Scientist: The target is an S24 family peptidase from Sulfuriflexus, possibly a single domain: MSGGCTSDVTEPFALQALGDSMEPEFEDGAIIIVDQAAPCGNGSYVVLDYQGETHFRQYVEEDGKKYMRPLNTAYETVELAEPFSVRGVVIQKYFKRKRTHYDWTTKEIAVARVTS

The starting minibinder is: SAEEQAREMAEMLESFPEEELEEALRDLMRAFASNFEIPPDEDGTKYEPVWEYVEVVKGGRRYRLLMPFAVRLN

Backbone model:
């Protein structure tokens, strides 16, 4: 077996959230499962590559433009005006004693939190 | 440390009902078999993956999961 894993387009991958840019929803150290096959919809949480860097952000579409938005308002939203590629959409989070599921097929998770 | 993170993960997994635990272990094993990523540092802090065993005993069964944790580089 090779020393590296080869990603299948349909297989999820894992990452660990670091820092506070996606607080309060994604705490520093949370283990996150990302679905590489899911299309990114407005408001979904994504891992994306932009201008040589990988980012964990909320994907936002407004007025025909696309943005990557950190959930922590201390960080600035960046327009995705140049080419970018979405590595996948967050579908699970493990933090402390809680397993959270994100259902991107309905696109309601982020909207519901904003409207409260 | 990776050892502390592994113990915290084990405690979390042990808190799940047995059926949820088995599902979570399958999902985690599939994700880590595929790939594990450490995102780039937001503030210049650098990390490396350190692999540790996460051991969970539930319902008379012992489960072991080898998974990586981000550990801060000095």
């Amino acid at each position: 077996m090779s020393g590296g894993c080869t990603s299948d387009v349909t297989e999820p991958f894992a990452l660990q959230a670091l820092g506070d840019s996606m607080e309060p929803e994604f705490e520093d150290g949370a283990i996150i499962i990302v679905d590489q096959a899911a299309p990114c919809g407005n408001g979904s949480y994504v891992v994306l590559d932009y201008q040589g860097e990988t980012h964990f952000r909320q994907y936002v579409e407004e007025d025909g433009k696309k943005y990557m938005r950190p959930l922590n308002t201390a960080y600035e939203t960046v327009e995705l005006a140049e080419p970018f590629s979405v590595r996948g959409v967050v579908i699970q989070k493990y933090f402390k004693r809680k397993r959270t599921h994100y259902d991107w097929t309905t696109k309601e998770i982020a909207v519901a939190r904003v409207t409260s | 440390s990776a050892e502390e993170q592994a113990r915290e993960m084990a405690e979390m997994l042990e808190s799940f009902p047995e059926e949820e635990l088995e599902e979570a272990l399958r999902d985690l094993m599939r994700a880590f078999a595929s790939n594990f990523e450490i995102p780039p540092d937001e503030d210049g802090t650098k990390y490396e993956p350190v692999w540790e065993y996460v051991e969970v005993v539930k319902g008379g069964r012992r489960y072991r999961l080898l998974m990586p944790f981000a550990v801060r580089l000095n």

All structures and binding effects here are predicted, not measured.

The first trial changes the binder's S to A at position 34 and Y to L at position 47. S34 grazes target E11 and P12, while Y47 rests against target L18. What happens?

Colleague: The variant is expected to be a weaker binder, with no reliable placement on the target. Losing either the hydroxyl or the aromatic ring could be responsible. The starting design remains the incumbent, our best so far.

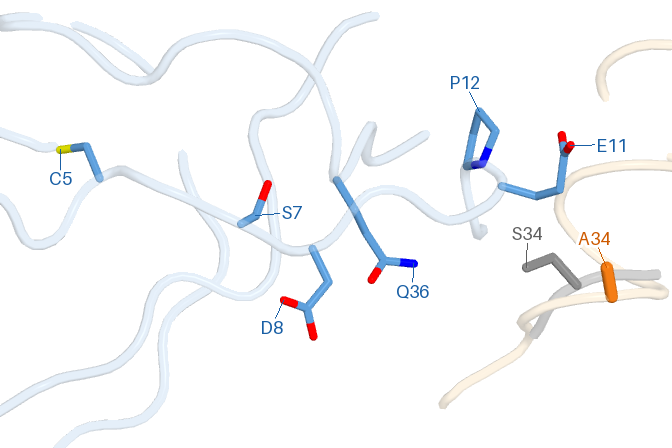
S to A at position 34 near target E11 and P12, with the old side chain gray, the new orange and target residues blue. In every panel, a dashed line is a polar contact in that particular model; the discussion ignores those that don't recur across predictions.

Scientist: What about P to K at position 40, a loop proline lying against target T54?

Colleague: That is computed to be unfavorable, and its binding mode is uncertain. This version of the loop may depend on proline's rigidity.

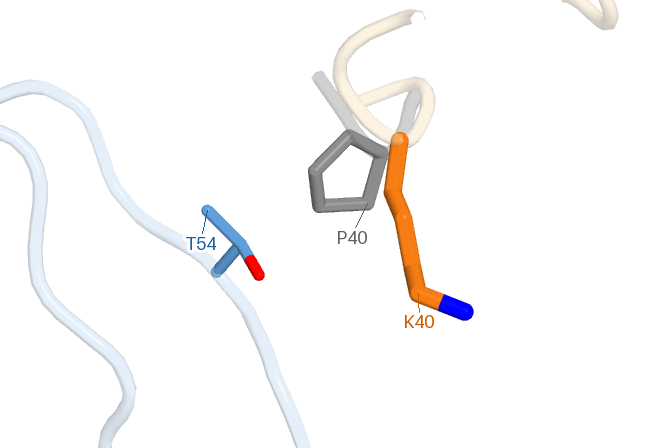
P to K at position 40, beside target T54.

Scientist: And F to M at position 69, in the second strand, where the ring just brushes target Q16?

Colleague: It is a poorer predicted binder, without a dependable docked structure. So marginal a contact doesn't explain the loss.

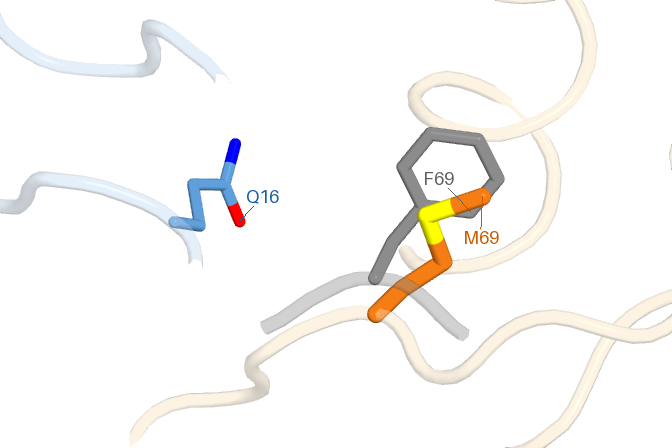
F to M at position 69, beside target Q16.

Scientist: Next come E to M at position 11, M to E at position 12 and L to I at position 28. E11 skims target R97, M12 lies against target Y94, K96 and R97, and L28 also meets Y94.

Colleague: Together they are predicted to be harmful, leaving the placement unclear. Putting a charge at position 12 may spoil nonpolar packing, but no mutation is isolated.

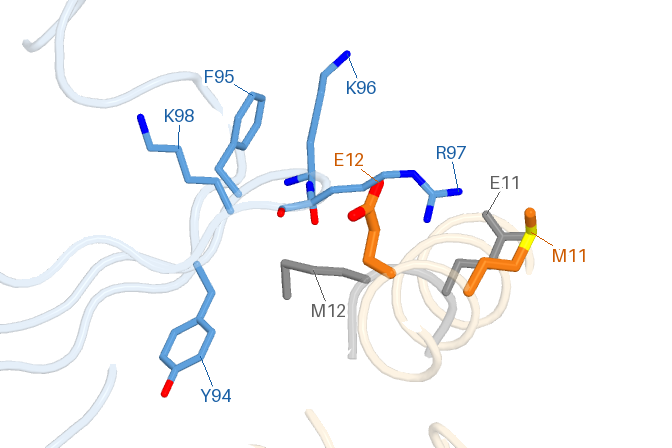
M to E at position 12 and E to M at position 11, overlaid on the earlier pose near target Y94 through K98.

Scientist: How about A to V at position 24 with E to R at position 37? A24 touches target Y94, and E37 forms a salt bridge with target R87.

Colleague: This is expected to be a weaker binder, and no clear pose emerges. The new arginine might repel R87, though valine could also contribute.

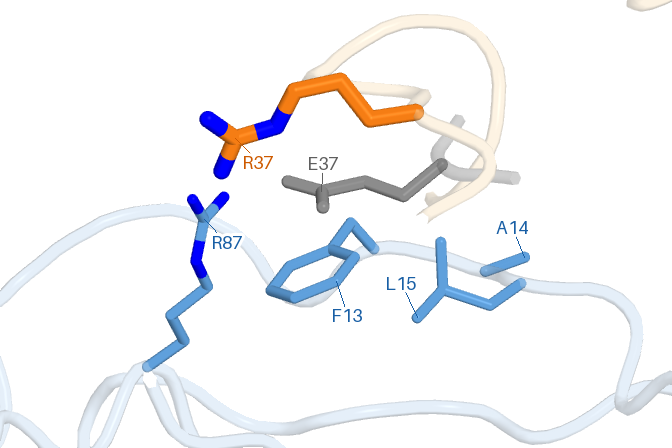
E to R at position 37, near target F13 and R87.

Scientist: What does F to Y at position 36 do? That loop residue sits against target A14 and L15.

Colleague: It is predicted to be harmless but no improvement, so the incumbent stays. Tyrosine keeps the L15 contact and loses A14, suggesting that the added hydroxyl is tolerated.

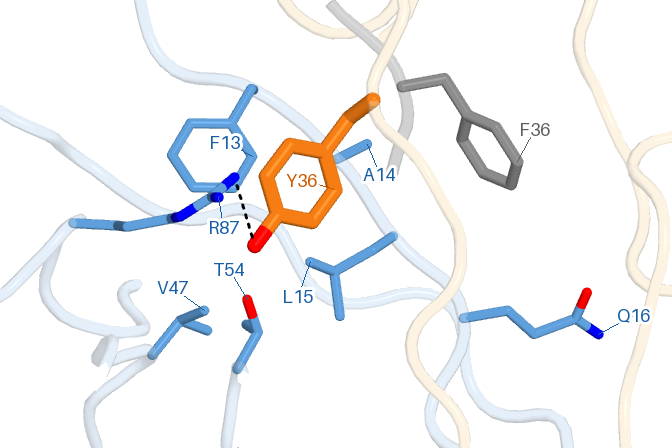
F to Y at position 36, near target A14, L15 and Q16.

Scientist: Now take S to N at position 34 and D to K at position 41. The serine lightly touches target E11 and P12, and the loop aspartate has no steady partner.

Colleague: The pair is computed to be favorable and enters the incumbent. N34 meets target E11 and hydrogen-bonds to the backbone of P12, while K41 lies against target L18 and G19. Longer reach may help at either position.

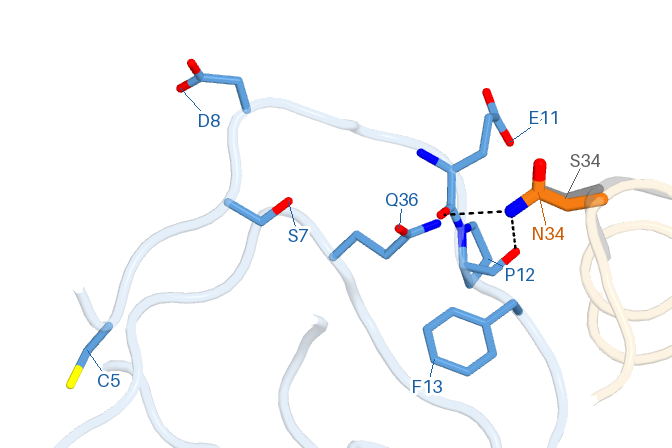
S to N at position 34, near target E11 and P12.

Scientist: Then E to V at position 37? In this incumbent, E37 touches target F13, pairs its backbone with target A14 and Q16, and bridges to R87.

Colleague: That is a better predicted binder, and it carries forward. Valine gives up the salt bridge, keeps the other contacts and adds target L15. Its branched, nonpolar side chain probably suits an extended backbone running along the target's strand.

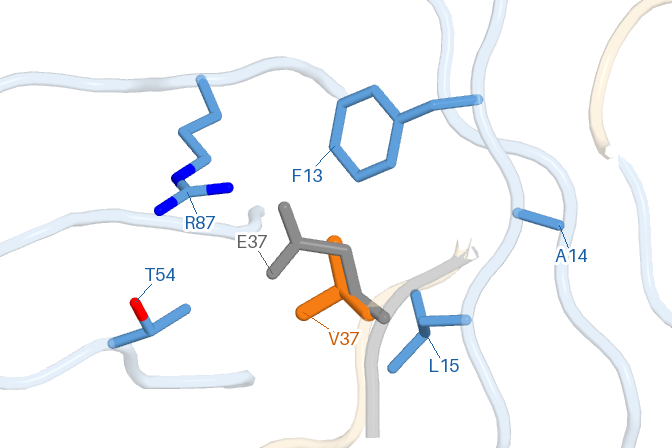
E to V at position 37, near target F13, L15 and R87.

Scientist: Consider M to F at position 12 with L to W at position 28. M12 spans target Y94 through R97, and L28 leans on Y94.

Colleague: The result is expected to be a much weaker binder, with no trustworthy pose. The bulky rings may crowd the space where the binder's helices meet Y94.

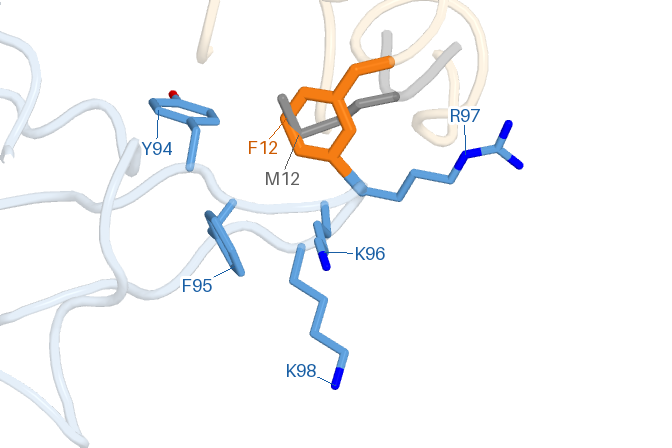
M to F at position 12, near target Y94 through K98.

Scientist: Another trial combines M to F at position 9, A to V at position 24 and P to V at position 39. On the target, the methionine touches I31, the alanine Y94 and R99, and the proline L15.

Colleague: It is computed to be unfavorable. F9 adds target Y94, V24 keeps the same partners, and V39 shifts to target T54, H55 and F56. However, binder M12 loses target F95, and target R99 loses its contact with binder E20 and salt bridge with binder E23. Those losses may outweigh the gains.

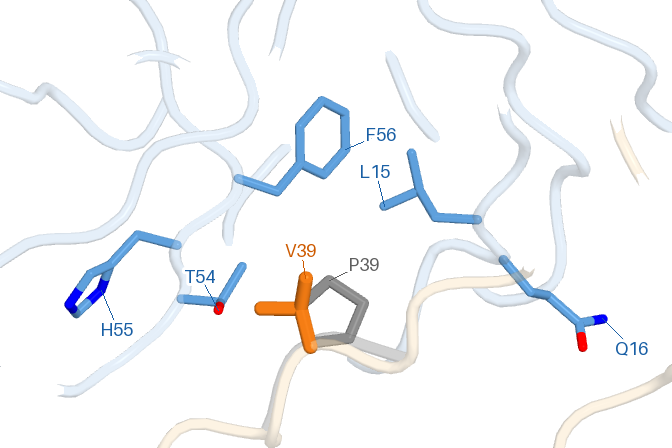
P to V at position 39, near target L15 and T54 through F56.

Scientist: What of A to V at position 24, N to G at position 34 and V to E at position 37? A24 meets target Y94 and R99, N34 hydrogen-bonds to the target backbone at E11 and P12, and V37 runs along target F13 through Q16.

Colleague: That is a far poorer predicted binder, with its position unresolved. It removes two residues from earlier gains, which plausibly matters, although V24 may share the blame.

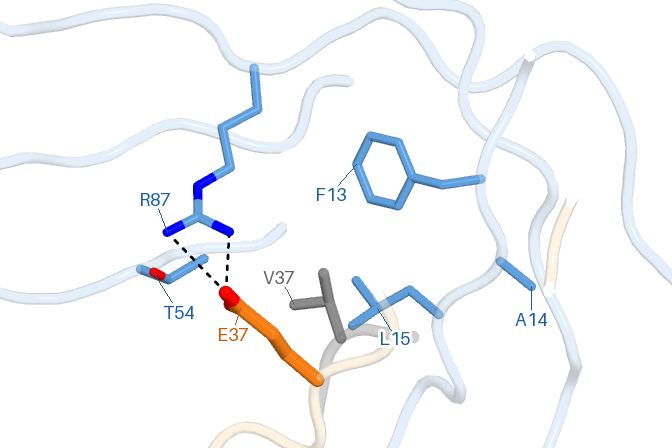
V to E at position 37, near target F13, L15 and R87.

Scientist: Next are M to Q at position 12, E to G at position 23 and L to E at position 28. M12 and L28 both contact target Y94, and E23 forms a salt bridge with target R99.

Colleague: These are predicted to be very harmful, and no convincing complex results. Polar replacements probably cover Y94 poorly, while glycine cannot form the bridge and may loosen the helix.

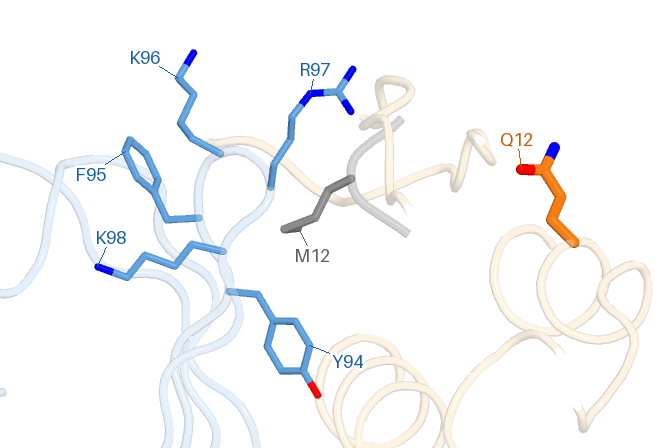
M to Q at position 12, overlaid on the earlier pose near target Y94 through K98.

Scientist: And D to E at position 27 with N to W at position 34? D27 hydrogen-bonds to target Q92 and pairs with target R99, while N34 bonds to the target backbone at E11 and P12.

Colleague: The combination is computed to be strongly unfavorable, with no settled pose. Glutamate may overreach its partners, or tryptophan may be too large to replace the amide.

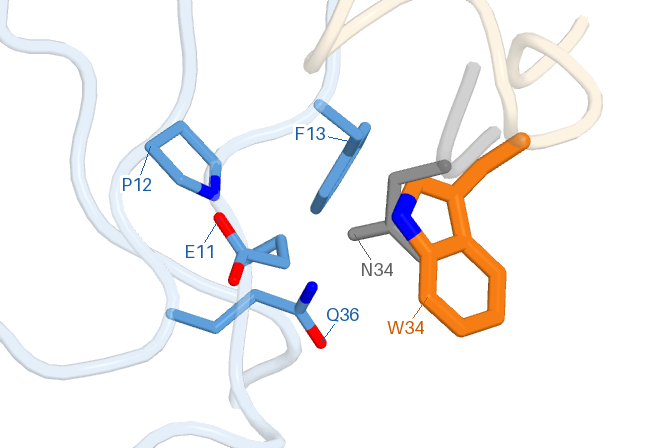
N to W at position 34, near target E11, P12 and F13.

Scientist: What about N to G at position 35, a loop residue whose backbone hydrogen-bonds to that of target A14?

Colleague: It is expected to be a stronger binder and becomes the incumbent. The same bond persists, so contacts don't explain the gain. Glycine may ease the turn out of the second helix.

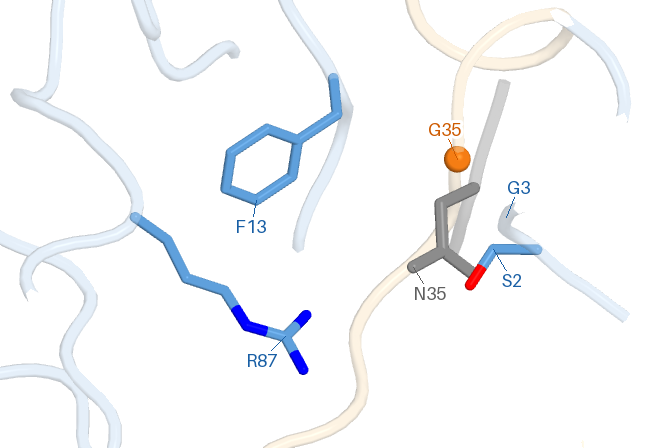
N to G at position 35, near target F13 and R87.

Scientist: Now D to T at position 27 with F to Y at position 36? D27 engages target Q92 and R99, and F36 covers target A14, L15 and Q16.

Colleague: This is a poorer predicted binder. T27 trades its partners for target I33, and Y36 retains only Q16, adding a hydrogen bond there. Binder M12 loses target F95 and R97, and binder E20 loses R99. Tyrosine alone is neutral in the starting design, so losing aspartate seems the likelier cause.

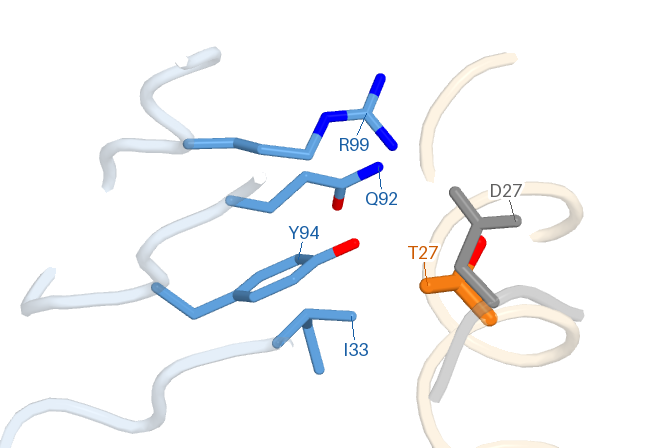
D to T at position 27, near target I33, Q92 and R99.

Scientist: Take E to A at position 4, P to K at position 40 and P to A at position 68. P40 now only grazes target T54, and the others have no consistent target contact.

Colleague: The set is predicted to be helpful and is kept. K40 lies against target E53 and pairs its backbone with T54, A68 brushes target I31, and A4 still lacks a partner. Binder L28, N34 and F69 gain target I33, F13 and I31, respectively, while binder I38, K41 and E42 lose target L18, G19 and S21.

Unlike proline, lysine can donate a backbone hydrogen bond. Yet alone in the starting design it is computed to be unfavorable, so any benefit probably depends on the accompanying or earlier mutations.

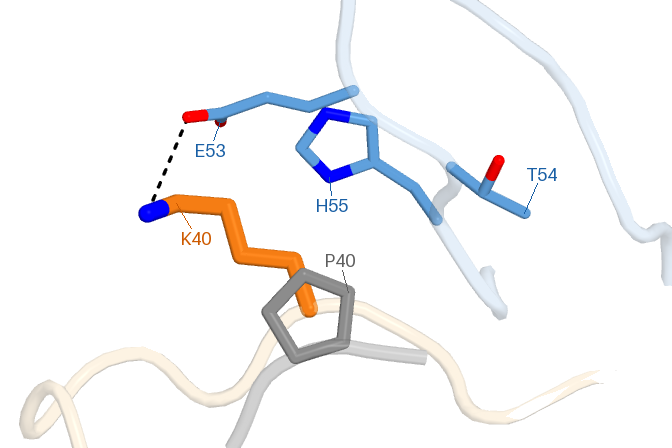
P to K at position 40, near target E53, T54 and H55.

Scientist: Which design is best overall?

Colleague: This incumbent, a far better predicted binder than the start. It carries A4, N34, G35, V37, K40, K41 and A68: SAEAQAREMAEMLESFPEEELEEALRDLMRAFANGFVIPKKEDGTKYEPVWEYVEVVKGGRRYRLLMAFAVRLN

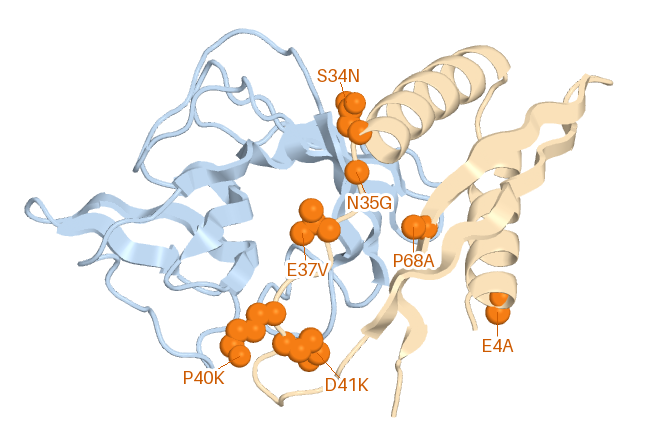
The final complex, with the target pale blue, the binder pale orange and side chains differing from the start as orange spheres.

Scientist: So what does this target want from a binder?

Colleague: The predictions favor a binder loop whose backbone pairs with target A14 and Q16, with glycine at position 35, an aromatic ring at 36 and nonpolar valine rather than a charge at 37. An amide at 34 and lysines at 40 and 41 extend that interface, though their support comes only from combined mutations.

On the binder's helices, they favor M12, a small A24 and L28 around target Y94, with acidic E20, E23 and D27 facing target R99. On its strands, they favor keeping Y47 against target L18 and F69 beside target I31. They disfavor methionine at 69 and, on evidence from combinations, aromatic or polar replacements at 12 and 28, valine at 24 and replacing aspartate at 27.